Shaping a small binder against the immunity protein Imm1

The binder covers a varied surface of Imm1, an immunity protein from Lentzea: a helix with exposed hydrophobic side chains, the edge of a β-sheet, and an acidic loop. All structures and binding changes described here come from computer prediction, with nothing measured in the lab.

Target sequence: MSELAREFLMYVHTRANDRSAKRECWSYTRGEVTLTLGLGPGVGFALWTDGGSEWITSGGTNEDPVTYETDEETTEDFPAGCEHPIEVIIGVLERFVEHEDRSSDVRWASFRAASTRE

Starting binder, 64 residues: EEYEYLPLGDALFLFRVERRRARRPRYRRRGGRLYVLVERYRYRFEVDGITIEFSRYRWVPVEE

Here is the predicted structure of the unmutated complex.
């Protein structure tokens, strides 16, 4: 595990203990895969981008869409059910860092599917 | 190009920083106080094929 990856995991663990943390996004890119983490107060989400497909964590705790600070327009809404306890999101990151795998310990749903017909 | 040391865990990393001034006012109310966005920062750090990126925003209170 690289020093950068270790320090980032430590940072995310610190965020897990901060009940006042603002909801914001961080990206971790390796190869053609980008793992975007939403980090908030004891909760978070993960967004997996692998070429043309985007998958977001699902079956989580938020009943309504949730807003995170991002690069574009300063904020973006993410779907209901995307948020999980931050410890689950740490596990997703650990899996990606160590194995370059999308974790099977959490449910995923298509986030920005190809255009759909009515 | 600008660079800034930022803590990540217990270590400092030298991030590349791209800075943009807000060209038009954007407002947000937090805790009953009105704020305006003045600057946007994009931070990027790359090593050994790994990239970490995030954004920070500078909001200043509007006098009432």
């Amino acid at each position: 595990m690289s020093e950068l990856a270790r320090e980032f995991l430590m940072y995310v663990h610190t965020r897990a203990n901060d009940r006042s943390a603002k909801r914001e996004c961080w990206s971790y890119t390796r190869g053609e895969v980008t793992l975007t983490l939403g980090l908030g107060p004891g909760v978070g989400f993960a967004l997996w981008t692998d070429g043309g497909s985007e998958w977001i964590t699902s079956g989580g705790t938020n009943e309504d869409p949730v807003t995170y600070e991002t690069d574009e327009e300063t904020t973006e809404d993410f779907p209901a059910g995307c948020e999980h306890p931050i410890e689950v999101i740490i596990g997703v990151l650990e899996r990606f860092v160590e194995h370059e795998d999308r974790s099977s310990d959490v449910r995923w749903a298509s986030f920005r599917a190809a255009s759909t017909r009515e | 190009e600008e660079y800034e040391y930022l803590p990540l865990g217990d270590a400092l990393f030298l991030f590349r920083v791209e800075r943009r001034r807000a060209r038009r006012p954007r407002y947000r109310r937090r805790g009953g106080r009105l704020y305006v966005l003045v600057e946007r920062y994009r931070y990027r750090f790359e090593v050994d094929g790994i990239t970490i990126e995030f954004s920070r925003y500078r909001w200043v209170p509007v006098e009432e």

At the start, the binder's fifth strand pairs with target Ser27 and Thr29 through backbone hydrogen bonds. Its hydrophobic side chains gather around target Leu4, Phe8, Trp26 and Tyr28, while polar ones face the target loop around Asp71. Substitutions are always in the binder, and each candidate is compared with the incumbent, the best design so far.

Is Arg40Lys/Phe45Leu predicted to make the binder stick better? Arg40 only grazes target Asp71, Glu72 and Glu73, and Phe45 rests on target Leu4.

Result: Yes, predicted binding improves, making this the incumbent. Lys40 forms a salt bridge with Asp71 and a hydrogen bond to its backbone, while Leu45 still meets Leu4. The shorter cation may fit the loop better, though either substitution could be responsible.

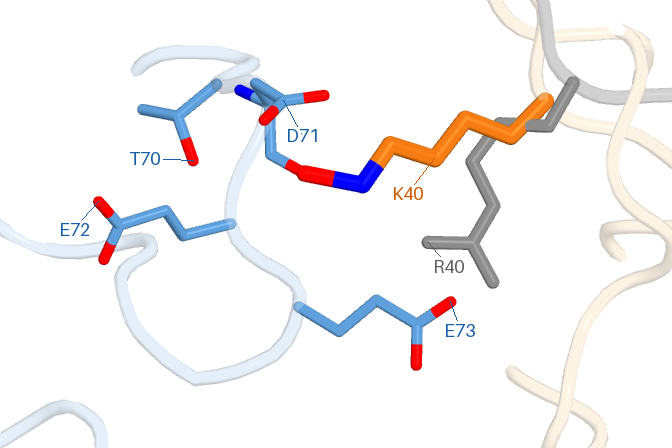
Arg40Lys beside target Asp71, Glu72 and Glu73, with the old side chain gray, the new one orange and target residues blue. These views use one predicted model apiece and draw its polar contacts as dashes; the text goes by what most predictions agree on, which may be fewer bonds.

Should we expect Leu8Arg/Lys40His to leave binding intact or change it? Leu8 lies against target Glu7, Tyr11 and Trp26, and Lys40 holds target Asp71.

Result: Predicted binding changes, much for the worse, and no reliable complex emerges. Arginine probably suits the aromatic patch poorly, and mostly uncharged histidine is a weak replacement for lysine.

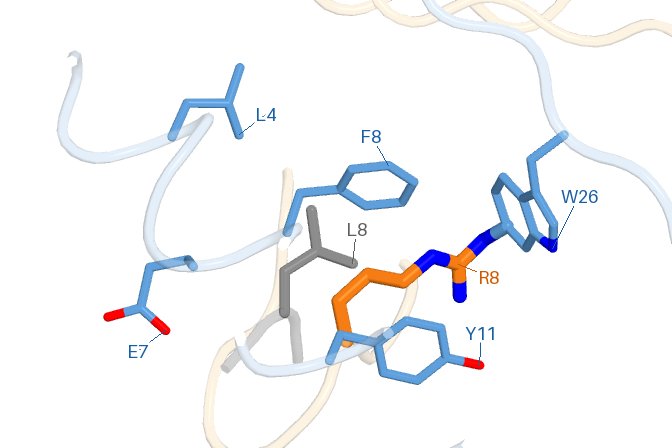
Leu8Arg near target Glu7, Phe8, Tyr11 and Trp26.

Would one anticipate a drop in predicted binding from Leu8Glu/Arg30Lys? Leu8 covers that same patch, whereas Arg30 has no lasting target contact.

Result: Yes, predicted binding is far weaker, with the binder's placement uncertain. Both charges have now accompanied losses at position 8, suggesting that it needs a hydrophobic side chain.

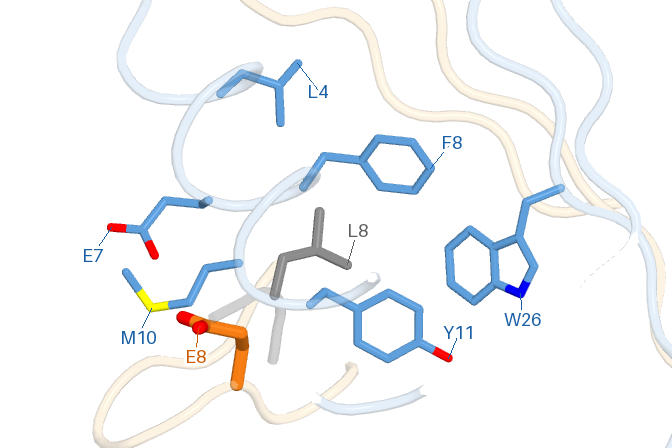
Leu8Glu, laid onto the earlier pose, near target Glu7, Tyr11 and Trp26.

Is Asp10Gly/Val47Ile/Ser55Val enhancing, neutral or detrimental? Asp10 touches target Met10 and bonds through its backbone to target Glu7. Val47 meets target Leu4, and Ser55 hydrogen-bonds to target Asp71.

Result: Neutral in the prediction, so the incumbent stays. Gly10 keeps the backbone bond, which needs no side chain, and Ile47 still meets Leu4. Val55 leans on target Thr70 and Asp71, perhaps offsetting the lost hydrogen bond.

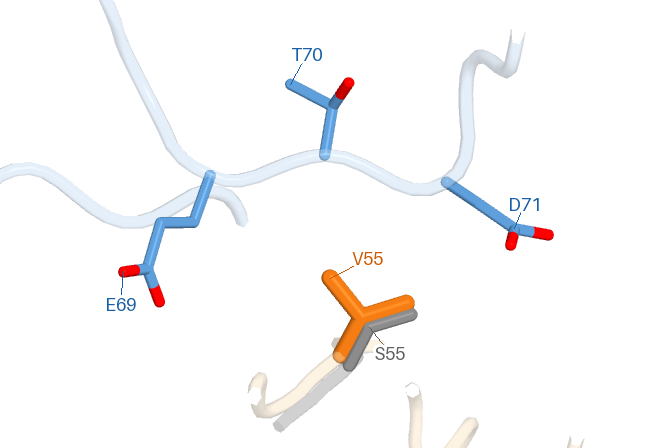
Ser55Val beside target Glu69, Thr70 and Asp71.

Does Phe13Leu/Arg30Thr/Arg42Lys tighten the modelled hold? Phe13 sits on target Leu4 and Glu7, Arg30 lacks a steady partner, and Arg42 forms a salt bridge with target Asp71.

Result: No, predicted binding is much worse, and the model cannot dock the binder with confidence. Leucine may cover less helix than the ring does, and lysine offers fewer hydrogen-bond donors than arginine.

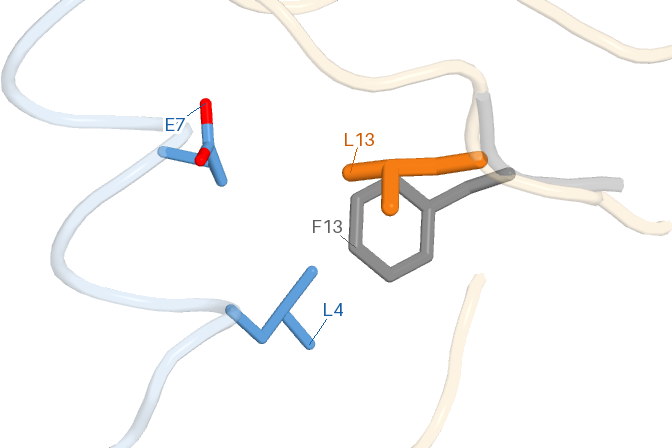
Phe13Leu beside target Leu4 and Glu7.

Will Arg23Met/Tyr57Leu preserve predicted binding or alter it? Arg23 brushes target Glu73, while Tyr57 rests on target Glu69 and hydrogen-bonds to the backbone of target Thr70.

Result: Predicted binding is preserved, and the incumbent stands. Met23 remains marginal, and Leu57 only skims Glu69 and Glu72, so tyrosine's bond appears dispensable in this design.

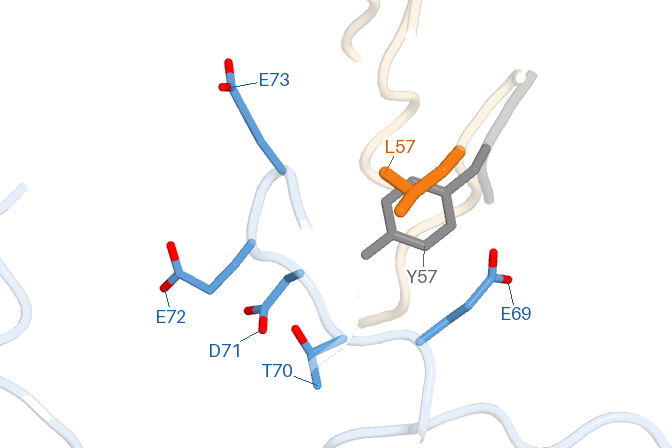
Tyr57Leu along the target stretch from Glu69 to Glu73.

Would Arg42Ile/Ile50Leu be expected to bind less well? Arg42 pairs with target Asp71, and Ile50 nestles against target Leu4 and Tyr28.

Result: Yes, it is predicted to bind much less well, without a dependable pose. Isoleucine cannot make the salt bridge, and leucine's different branching may also disturb the fit at position 50.

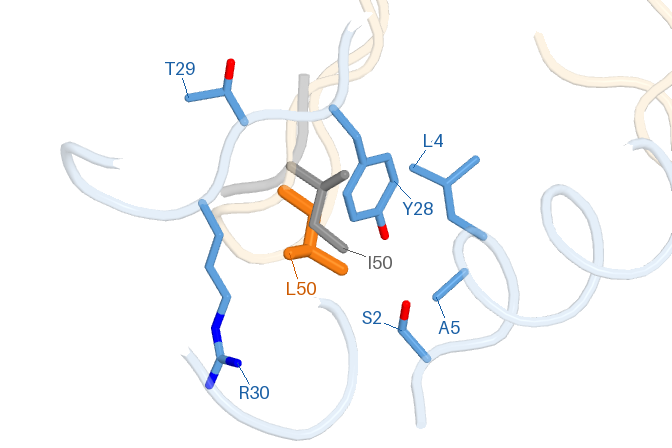
Ile50Leu near target Leu4, Tyr28 and Arg30.

How would you classify Ile52Leu/Arg56Asn: enhancing, neutral or detrimental? Ile52 contacts target Leu4, Phe8, Trp26 and Tyr28, and Arg56 forms a salt bridge with target Glu24.

Result: Neutral as modelled, and neither substitution is kept. Leu52 lets go of Leu4 but retains the aromatic partners, while Asn56 merely brushes target Lys22. The Glu24 salt bridge seems to contribute little.

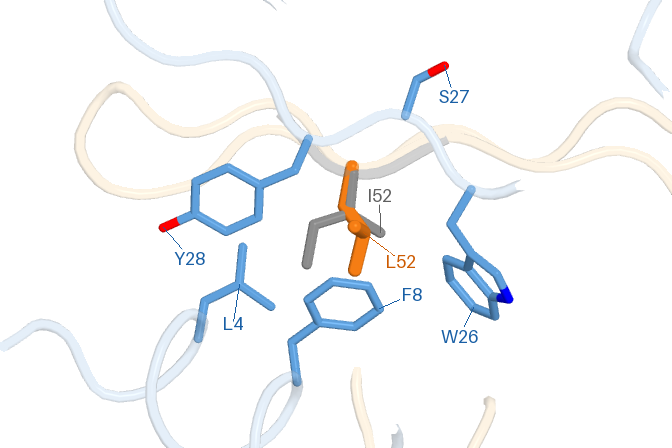
Ile52Leu among target Leu4, Phe8, Trp26 and Tyr28.

Is Asp10Val/Tyr57Gly predicted to help the binder stick? Asp10 adjoins target Glu7 and Met10, and Tyr57 meets target Glu69 and Thr70.

Result: No, predicted binding falls sharply, leaving the pose unresolved. Glycine may loosen the strand where leucine was tolerated, or branched valine may strain a loop that accepted glycine.

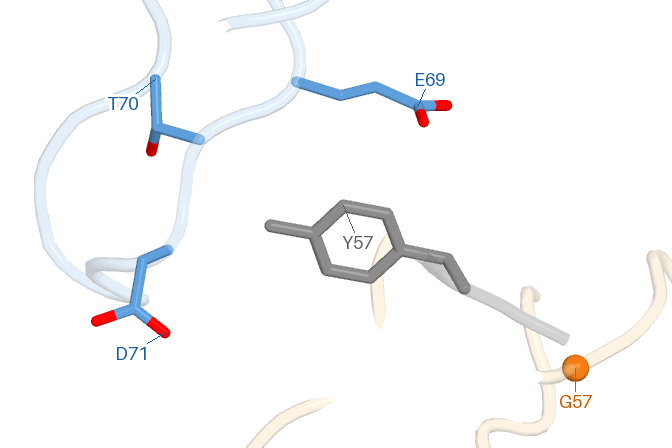
Tyr57Gly, laid onto the earlier pose, near target Glu69, Thr70 and Asp71.

Should Pro7Leu/Ala11Val leave computed binding as it is? Pro7 has no consistent target contact, and Ala11 sits against target Glu7.

Result: No, predicted binding changes greatly for the worse, with no convincing complex. Valine may crowd the helix, although replacing proline could also reshape the binder's first strand.

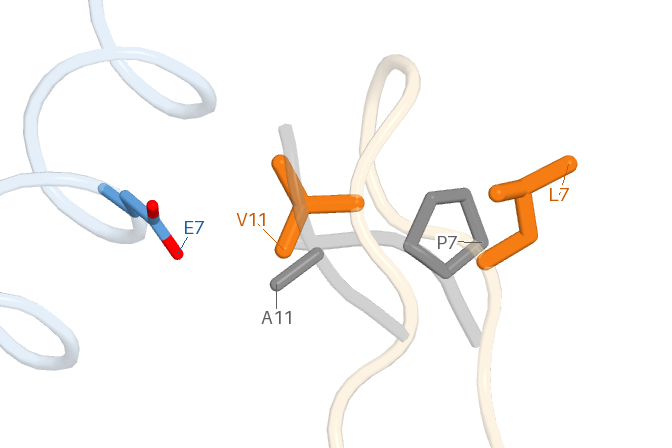
Ala11Val and Pro7Leu, shown with target Glu7.

Would one anticipate poorer predicted binding from Tyr41Ile/Glu53Ser? Tyr41 makes no steady target contact, and Glu53 pairs through its backbone with target Ser27.

Result: No, better binding is predicted, and this becomes the incumbent. Ile41 stays off the interface and Ser53 keeps the strand pairing. Binder Arg26 trades a salt bridge with target Glu76 for one with Glu73 and bonds to target Thr74. Removing a negative charge near target Asp71 plausibly helps, though its effect is not isolated.

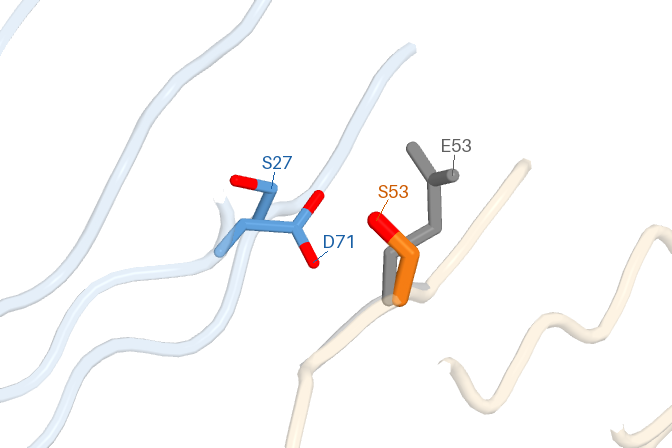
Glu53Ser with target Ser27 and Asp71.

Is Arg26Val/Lys40Arg/Phe54Pro enhancing, neutral or detrimental? Arg26 holds target Glu73 and Thr74, Lys40 bonds to the backbone of target Asp71, and Phe54 lies on target Trp26.

Result: Strongly detrimental in the prediction. Val26 scarcely reaches Thr74, Arg40 shifts to target Glu72 and Glu73, and binder Arg42 and Ser55 each lose a polar link to the loop. Pro54 still touches Trp26, but proline lacks a backbone NH and probably distorts the pairing strand.

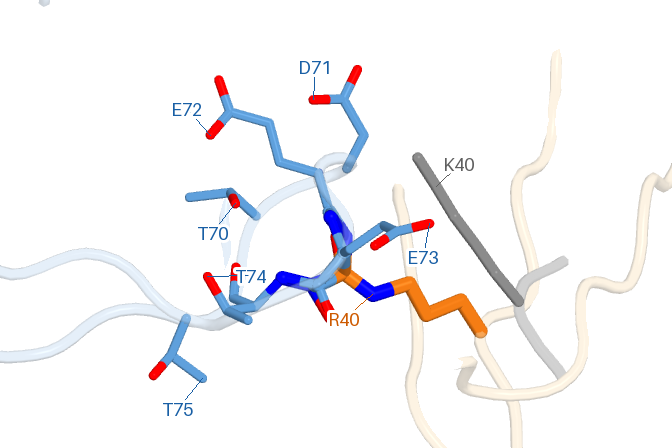
Lys40Arg beside target Asp71, Glu72 and Glu73.

Is Pro7Arg/Arg26Glu/Val47Ile expected to make the binder hold on better? Pro7 is off the interface, Arg26 engages target Glu73 and Thr74, and Val47 touches target Leu4.

Result: Yes, predicted binding improves, and all three carry forward. Arg7 finds no steady partner, while Glu26 gives up the salt bridge but bonds to and rests on Thr74. Ile47 reaches target Leu4, Ala5 and Phe8, binder Leu8 and Phe13 also close onto Phe8, and binder Lys40 pairs with target Glu72. Fuller burial of Phe8 may explain the gain, but Val47Ile appeared earlier in a neutral candidate, so its partners may matter.

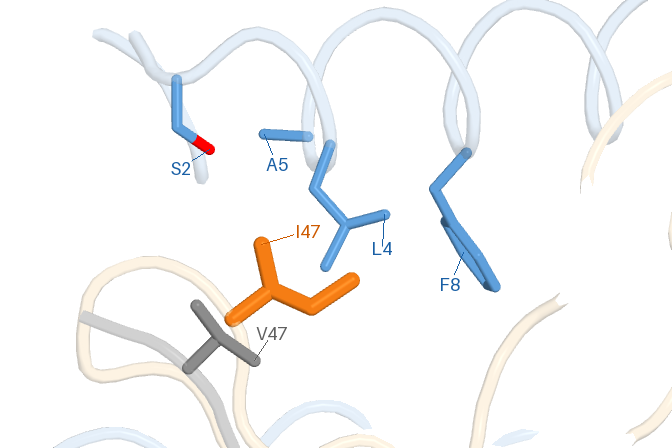
Val47Ile, with the old binder laid onto the new pose, near target Leu4, Ala5 and Phe8.

Should we expect Leu37Met/Lys40Arg/Arg42Leu to maintain binding or change it? Leu37 grazes target Thr74. Lys40 and Arg42 both bond to the backbone of target Asp71 and pair with target Glu72, and Arg42 also bridges to Asp71's side chain.

Result: Change it for the worse, the model predicts. Met37 settles on Thr74, but Arg40 keeps only the backbone bond and Leu42 loses contact. The missing salt bridges probably outweigh the added packing.

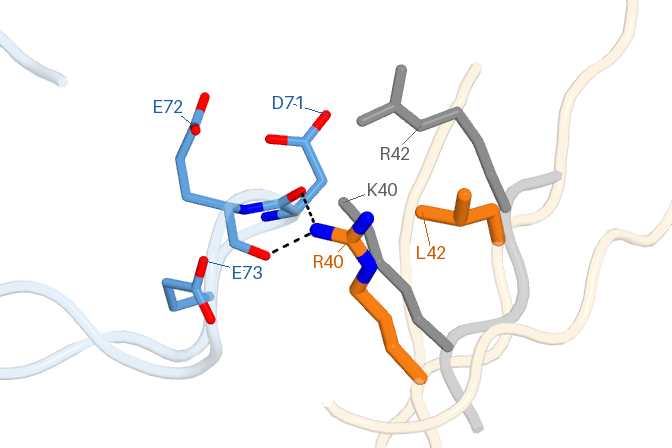
Lys40Arg and Arg42Leu near target Asp71, Glu72 and Glu73.

Would Arg28Gln/Ile52Tyr be expected to weaken binding? Arg28 sits near the like-charged target Lys22, and Ile52 fits among target Phe8, Trp26 and Tyr28.

Result: Yes, binding is predicted to be far weaker. Gln28 removes the repulsion and skims target Thr74 and Thr75, but Tyr52 trades Phe8 and Trp26 for target Leu4. The ring seems too bulky for a site that accepted leucine.

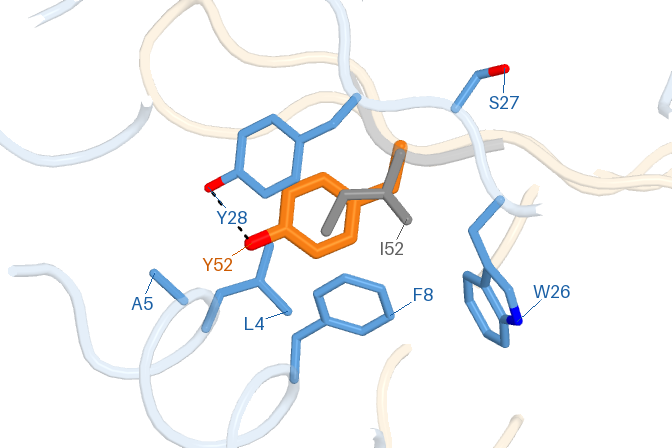
Ile52Tyr among target Leu4, Phe8, Trp26 and Tyr28.

Would you call Phe13Ile/Tyr57Glu enhancing, neutral or detrimental? Phe13 covers target Leu4, Glu7 and Phe8. Tyr57 lies on target Glu69, Glu73 and Thr74, bonding to the backbone at Thr70 and Glu73.

Result: Highly detrimental as computed, with no trustworthy placement. Glutamate is probably repelled by its acidic neighbours, and isoleucine may not span the helix patch.

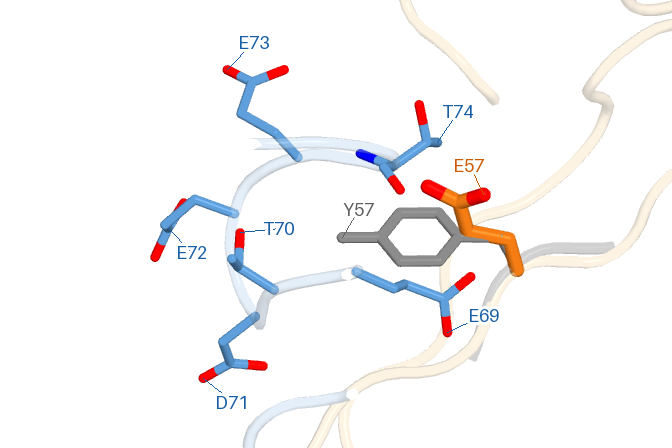
Tyr57Glu, laid onto the earlier pose, near target Glu69, Glu73 and Thr74.

Does Lys40Arg/Phe54Ser/Tyr57Phe improve the modelled grip? Lys40 holds target Asp71 and Glu72, Phe54 rests on target Trp26, and Tyr57's hydroxyl bonds to the target loop's backbone.

Result: No, predicted binding is worse. Arg40 keeps only the Glu72 salt bridge, and Phe57 packs as before without the hydrogen bonds. Ser54 still touches Trp26 and bonds to the backbone of target Cys25, which apparently does not compensate.

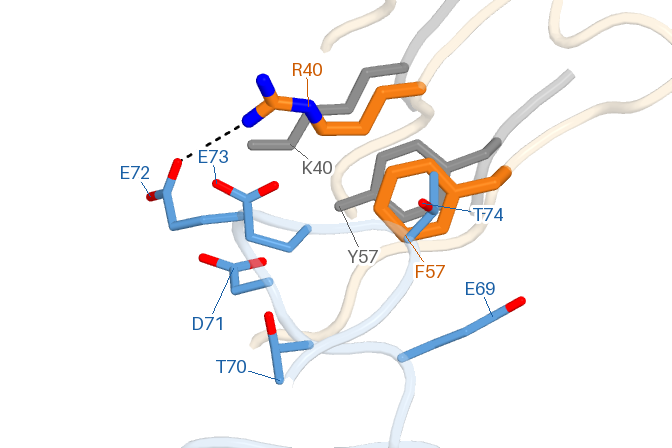
Tyr57Phe and Lys40Arg along target Glu69 to Thr74.

Will Phe13Tyr/Glu26Arg leave computed binding intact or change it? Phe13 meets target Leu4, Glu7 and Phe8, and Glu26 meets target Thr74.

Result: Predicted binding changes, much for the worse. Arg26 recovers its salt bridge with target Glu73, but Tyr13 and binder Leu8 lose Phe8. Since arginine served in earlier incumbents, suspicion falls on a hydroxyl intruding into hydrophobic packing, though the reversal may contribute.

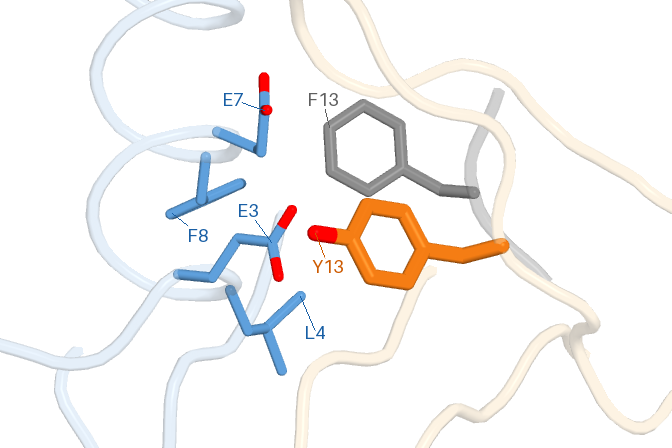
Phe13Tyr near target Leu4, Glu7 and Phe8.

Would one anticipate lower predicted affinity from Ala11Met/Phe15Ile/Arg42Lys? Ala11 touches target Glu7, Phe15 brushes target Trp26, and Arg42 grips target Asp71 and Glu72.

Result: Yes, predicted affinity is much lower. Met11 stays on Glu7, Ile15 loses contact, and Lys42 retains just the Asp71 salt bridge. Binder Ile50 also slips from target Phe96. Lysine seems unable to reproduce arginine's network, although crowding at position 11 could share the blame.

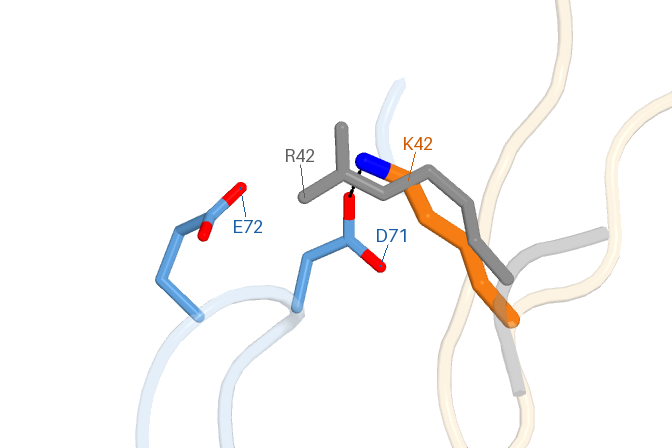
Arg42Lys beside target Asp71 and Glu72.

The best design overall is the last incumbent, carrying Pro7Arg/Arg26Glu/Arg40Lys/Tyr41Ile/Phe45Leu/Val47Ile/Glu53Ser. It is predicted to bind far better than the starting design, with a confidently modelled interface.

Final sequence: EEYEYLRLGDALFLFRVERRRARRPEYRRRGGRLYVLVEKIRYRLEIDGITISFSRYRWVPVEE

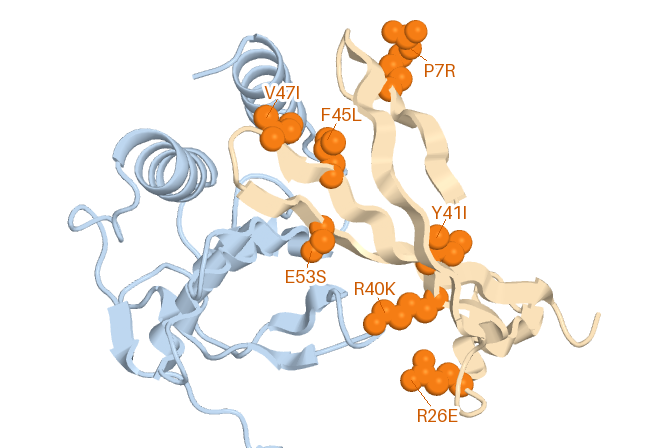
The final complex, with the target pale blue, the binder pale orange and side chains that differ from the start as orange spheres.

What does Imm1 want from a binder? Because substitutions always came in groups, each preference is an inference. The predictions favor an undistorted strand, with binder positions 51 and 53 paired to target Thr29 and Ser27, beside a hydrophobic cluster. Binder Leu8, Phe13, Ile47 and Ile52 surround target Phe8, Ile50 covers target Tyr28 and Phe96, and Phe54 rests on target Trp26. They favor keeping position 11 small, position 13 phenylalanine and position 52 aliphatic.

At the target's acidic loop, the predictions favor binder Lys40 and Arg42 against Asp71 and Glu72, small polar serines at 53 and 55 bonding to Asp71, and Tyr57 reaching the backbone, although leucine passed there earlier. Positive charge is not needed everywhere, since binder Glu26 sits on target Thr74. They argue against charge at binder position 8, proline at 54, glycine or glutamate at 57, and swapping lysine and arginine at 40 or 42.